Mutating a minibinder against a Clostridium GTP-binding protein

The target is a GTP-binding protein from an unclassified Clostridium, possibly just one domain of it.

Target sequence: MESYDIELKDRPAFLAANKMFETFSIDKLRAFSEEEIDKILLSLNQQEYGFIVRAKGIVQLSTKKLVYFDYTPHHYHWEYLETVKITKVTVIGSNLDKKKIVGIFY

Starting binder: QLFAFFGNPPSLLRGAAIDLDREKGNPSIADFFFDGMSRREAKRERRARKRYYKKHGNKIAKLMYLLAEEWLEVQEQ

All structures and outcomes here reflect how a computer prediction saw the interface, and none was measured in a lab.

The first step put alanine in place of Ile60, which lay in the binder's third helix against the target's Met20, Phe21 and Phe51. The complex was predicted to be about as stable as before, so the starting design remained the reference, the best so far. Alanine still reached both phenylalanines as the binder shifted, which suggests that bulk was dispensable here.

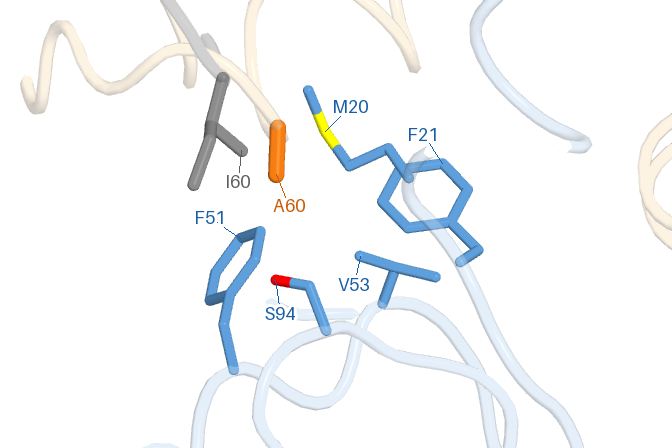
Alanine in place of Ile60 near target Met20, Phe21 and Phe51, with the old side chain gray, the new one orange and the target's residues blue. Dashes in these pictures mark polar contacts in a single prediction; the text goes by what most predictions agree on, which may be fewer bonds.

Next came tryptophan in place of Arg49, a second-helix residue that only grazed the target's His74. This was predicted to stabilize the complex greatly, and it became the reference. In an adjusted pose, the tryptophan met target Phe51, Val53, Pro73 and His74. Its broad ring probably covered a largely nonpolar patch that the charged arginine had left unused.

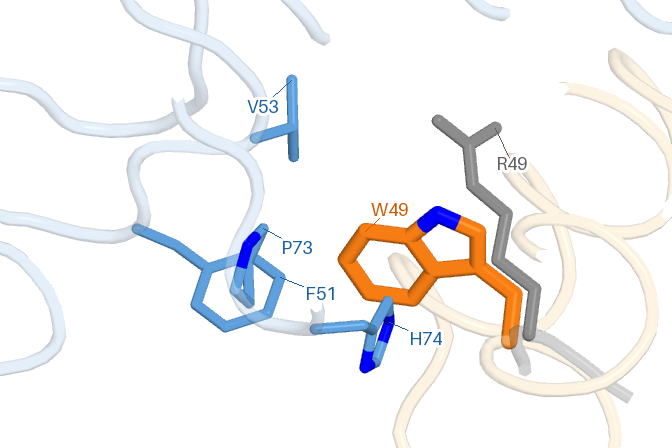
Tryptophan in place of Arg49, with target Phe51, Val53, Pro73 and His74.

The third step tried tryptophan in place of Met37, a binder loop residue resting against target Arg54. It was predicted to destabilize the complex and was dropped. The ring kept Arg54 and added target Thr72, while binder Ile60 lost target Ser94. A slim, flexible side chain may fit this spot more easily.

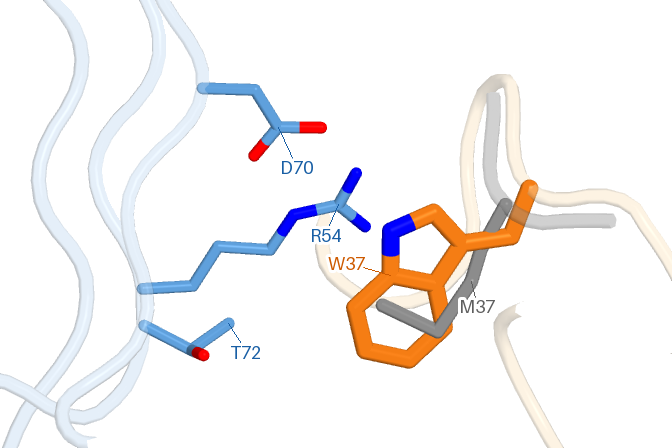
Tryptophan in place of Met37, with target Arg54, Asp70 and Thr72.

Step four used arginine in place of Leu12, a loop residue that just brushed target Val84. Predicted stability hardly moved, and the reference stood. The pose changed, but the arginine found no lasting partner, so neither side chain seemed to contribute much.

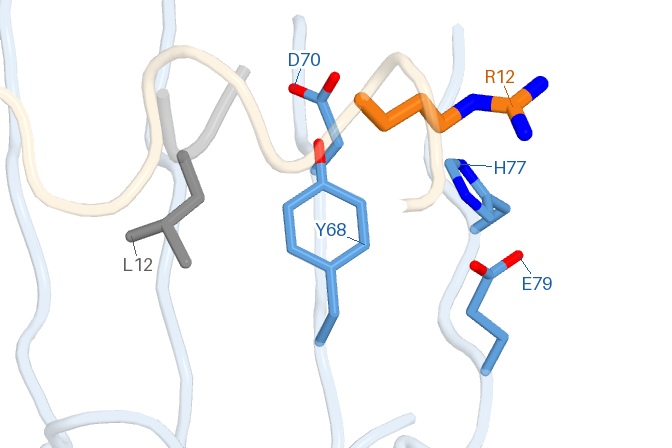
Arginine in place of Leu12, with target Tyr68, Asp70, His77 and Glu79 and the old binder overlaid on the new pose.

With lysine in place of Met37, step five returned to the neighbor of target Arg54. The prediction was a destabilized complex, and methionine stayed. Lysine set a positive charge beside the arginine, and repulsion plausibly drove the shift that followed. Binder Asp35 lost its backbone hydrogen bond to Arg54 and its salt bridge to target Lys56, and binder Glu45 lost its hydrogen bond to target Thr72.

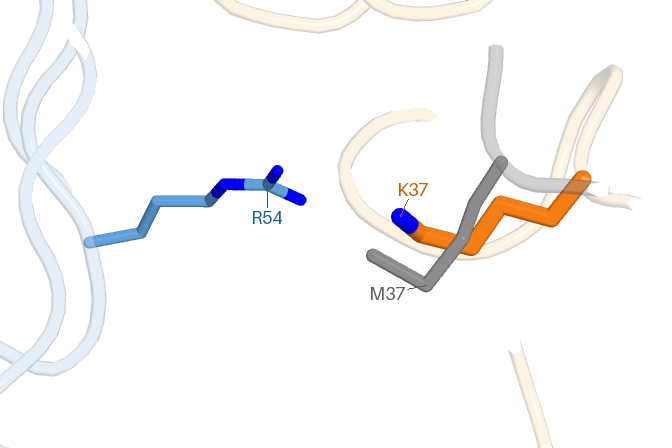
Lysine in place of Met37 beside target Arg54, with the old binder overlaid on the new pose.

Step six placed glutamate in place of Ala30, which touched target Phe14 from the first helix. It was predicted to leave stability about the same and was not kept. The binder moved, and glutamate retained Phe14 and reached target Lys9 without forming a salt bridge. The position apparently had room for a longer side chain but offered no reward.

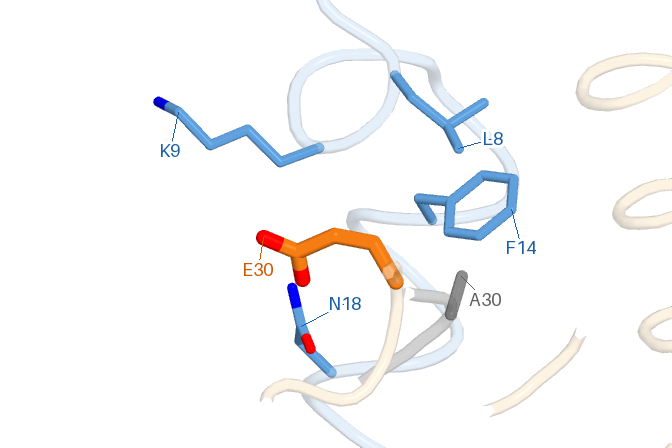
Glutamate in place of Ala30, with target Leu8, Lys9, Phe14 and Asn18.

Step seven combined lysine in place of Glu45, which hydrogen-bonded to target Thr72, with tyrosine in place of Leu66, which skimmed target Ala13. The pair was predicted to destabilize the complex severely and was discarded. Both new residues kept the old contacts, but the pose changed, separating binder Ala48 from target His74 and binder Trp49 from target Val53. Unseating the second helix may have been the cost, though neither mutation could be blamed individually.

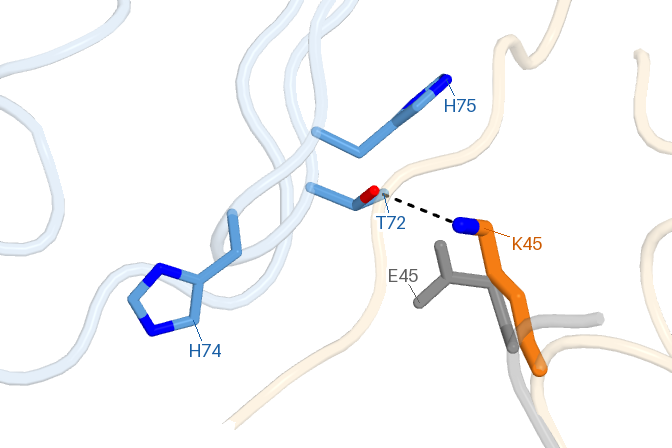
Lysine in place of Glu45, with target Thr72, His74 and His75.

The eighth step introduced tyrosine in place of Ala48, which sat against target His74. This mutation was predicted to destabilize the complex, so the reference held. Tyrosine touched target Pro73 and His74, but binder Trp49 and Tyr52 both lost His74. The added ring probably crowded out neighbors that the small alanine had accommodated.

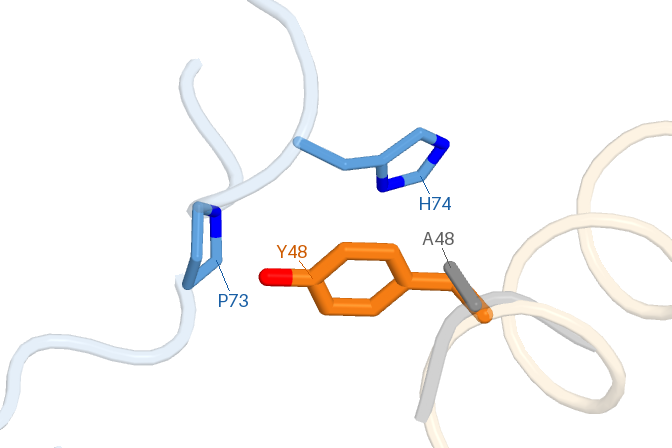
Tyrosine in place of Ala48, with target Pro73 and His74.

In step nine the mutation was tyrosine in place of Trp49, the residue spanning target Phe51, Val53, Pro73 and His74. A strong destabilization was predicted, and tryptophan was retained. In the shifted complex, tyrosine reached only His74, which binder Tyr52 no longer touched. Being aromatic was evidently insufficient, and the patch seemed to need tryptophan's larger fused ring.

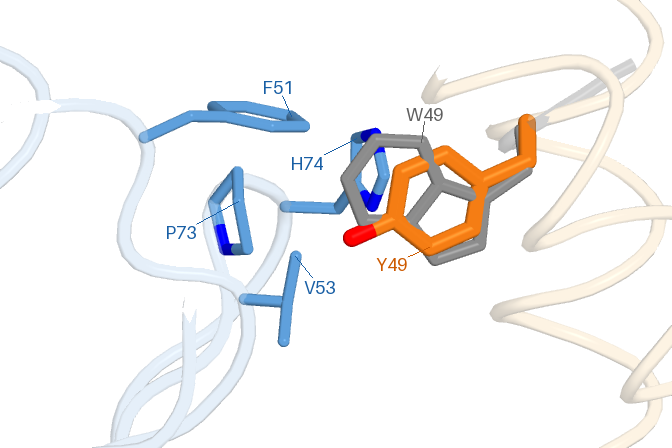
Tyrosine in place of Trp49, with target Phe51, Val53, Pro73 and His74.

Step ten tested leucine in place of Ile60, by then in contact with target Phe21, Phe51 and Ser94. The complex came out neither stabilized nor destabilized in the prediction, leaving the reference alone. Leucine kept the phenylalanines and traded Ser94 for target Met20 as the pose adjusted. Together with the earlier alanine, this suggested a position tolerant of different nonpolar shapes.

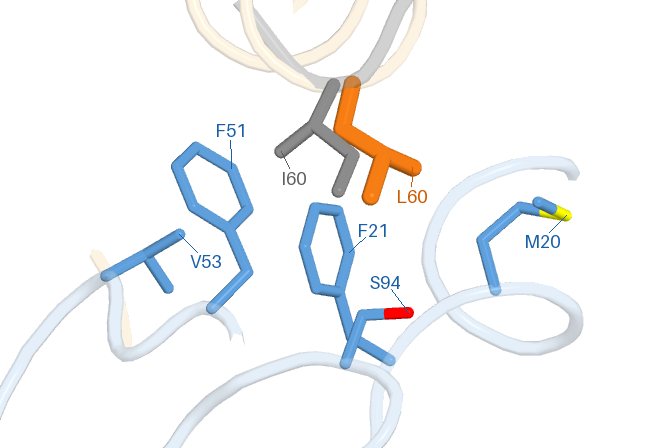
Leucine in place of Ile60, with target Met20, Phe21, Phe51, Val53 and Ser94.

Step eleven paired proline in place of Asp19, a loop residue salt-bridged to target Lys88, with methionine in place of Phe34, which had only glancing contact with target Arg54. Together they were predicted to destabilize the complex, and neither went forward. Proline made no lasting contact, methionine met target Phe14, and the repositioned binder's Tyr52 left target His74. The missing salt bridge was a plausible cause, but the mutations were not tested separately.

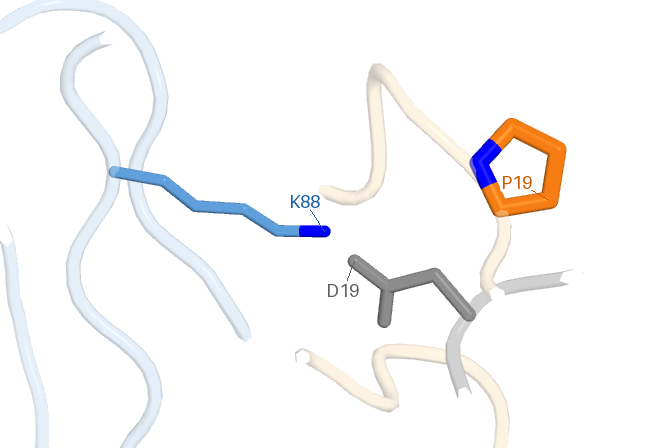
Proline in place of Asp19, with target Lys88.

The twelfth step brought aspartate in place of Ser11, a loop residue without a regular target partner, and lysine in place of Glu70, which lay along target Arg11, Ala13 and Phe14. The predicted effect was to destabilize the complex, so both were set aside. Aspartate touched target Leu81 and hydrogen-bonded to the backbone of target Glu82, while lysine formed a salt bridge with target Asp10. However, the binder shifted, its Glu73 lost a salt bridge to target Arg11, and its Leu67 left target Ala13. Those third-helix losses may have outweighed the gains, whichever mutation caused them.

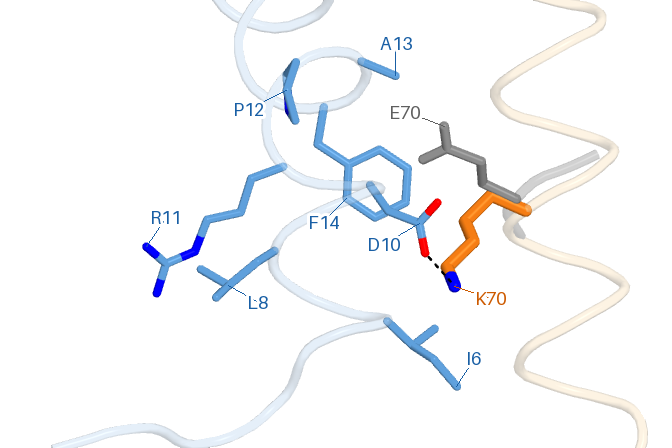
Lysine in place of Glu70, with target Asp10, Arg11, Ala13 and Phe14 among the residues drawn.

Step thirteen put isoleucine in place of Phe33, a first-helix residue that contacted target Val53, Arg54 and Ile92 and made a backbone hydrogen bond to Arg54. This was predicted to stabilize the complex, giving a new reference that also carried Trp49. Isoleucine preserved the hydrogen bond, Val53 and Ile92, and exchanged its packing against Arg54 for target Phe21. The compact, branched side chain probably nested better in this hydrophobic cluster.

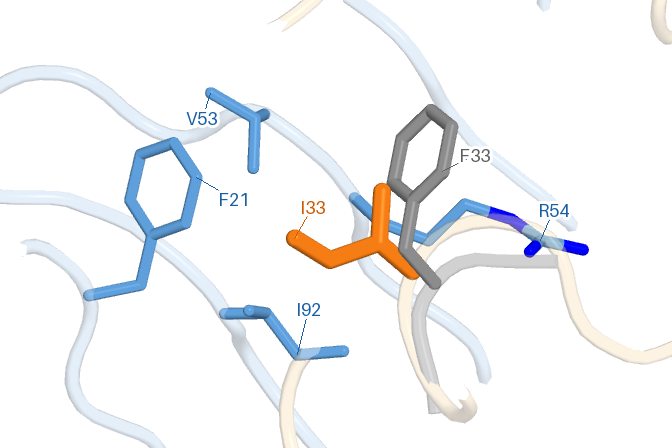
Isoleucine in place of Phe33, with target Phe21, Val53, Arg54 and Ile92.

Step fourteen joined leucine in place of Asn8 with glycine in place of Leu12, both at loop positions lacking persistent target contact. The combination was predicted to stabilize the complex and was adopted as the reference. Neither new residue engaged the target, but in the altered pose binder Phe5 met target Thr90, and binder Phe6 met target Ile58 and Lys88. The effect was presumably indirect, perhaps a reshaping of the loop, and could not be assigned to either mutation.

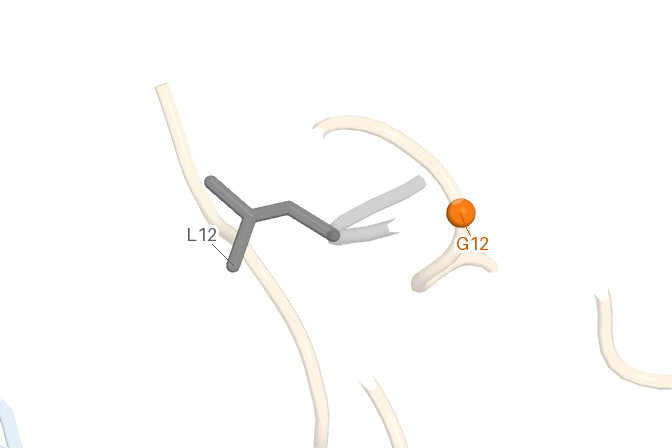
Glycine in place of Leu12, with the old binder overlaid on the new pose and no target residue near enough to draw.

For step fifteen, aspartate went in place of Asn58, a loop residue at the fringe of target Phe51. No real change in stability was predicted, and asparagine stayed. Aspartate was equally peripheral, which may explain why its charge mattered little. Binder Phe5 let go of target Thr90 at no evident cost.

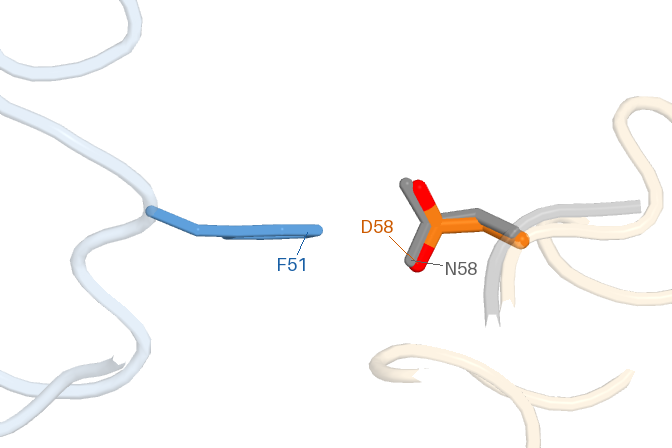
Aspartate in place of Asn58, with target Phe51.

Step sixteen tried methionine in place of Leu67, which leaned from the third helix onto target Ala13, Phe14 and Ala17. The complex was predicted to be similarly stable, so the reference was kept. Methionine held those contacts and extended to target Phe21, while the pose changed and binder Phe6 lost target Ile58 and Lys88. Either nonpolar side chain seemed to suit this face of the target helix.

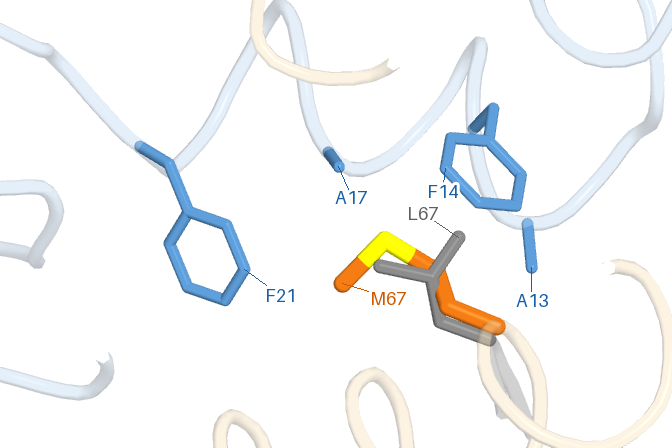
Methionine in place of Leu67, with target Ala13, Phe14, Ala17 and Phe21.

Step seventeen used isoleucine in place of Glu70, which ran along target Arg11 through Phe14 and hydrogen-bonded to the backbone of Ala13 and Phe14. This left predicted stability essentially level and was not adopted. Isoleucine touched target Asp10 and Phe14 without those hydrogen bonds, and binder Glu73 gained a salt bridge to target Lys9 in the shifted pose. That may have compensated, so glutamate did not appear essential.

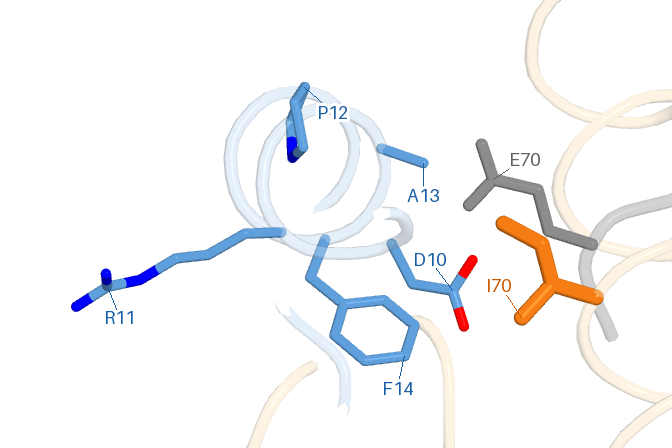
Isoleucine in place of Glu70, with target Asp10, Arg11, Pro12, Ala13 and Phe14.

The best design overall came from step fourteen and carried Leu8, Gly12, Ile33 and Trp49. Its interface was modelled with confidence, and its complex was predicted to be far more stable than the starting one.

Final binder: QLFAFFGLPPSGLRGAAIDLDREKGNPSIADFIFDGMSRREAKRERRAWKRYYKKHGNKIAKLMYLLAEEWLEVQEQ

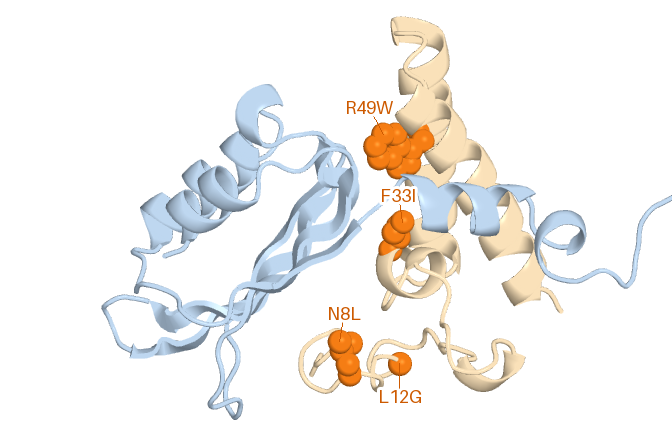
The whole final complex, with the target pale blue, the binder pale orange and the side chains that differ from the start as orange spheres.

Above all, the predictions favored tryptophan at binder position 49, covering target Phe51, Val53, Pro73 and His74, with a small residue at 48 to leave it room. They also preferred isoleucine to phenylalanine at 33, against target Phe21, Val53 and Ile92. Nonpolar binder residues at 29, 60, 63, 64 and 67 completed the modelled core around target Phe14, Ala17 and Phe21, with some freedom of shape at 60 and 67. At the edges, the best design kept Asp35 paired with target Lys56, Met37 beside target Arg54 and Glu45 bonded to target Thr72, while its Phe5 and Phe6 lay on the target's strands.

The predictions argued against arginine or tyrosine at binder position 49, tyrosine at 48, and tryptophan or lysine at 37. The charge reversals at 45 and 70 and the removal of Asp19 fared badly only as parts of pairs, so they remained suspects at most. A new contact alone was a poor guide, since several mutations that gained one also displaced existing contacts and were predicted to destabilize the complex.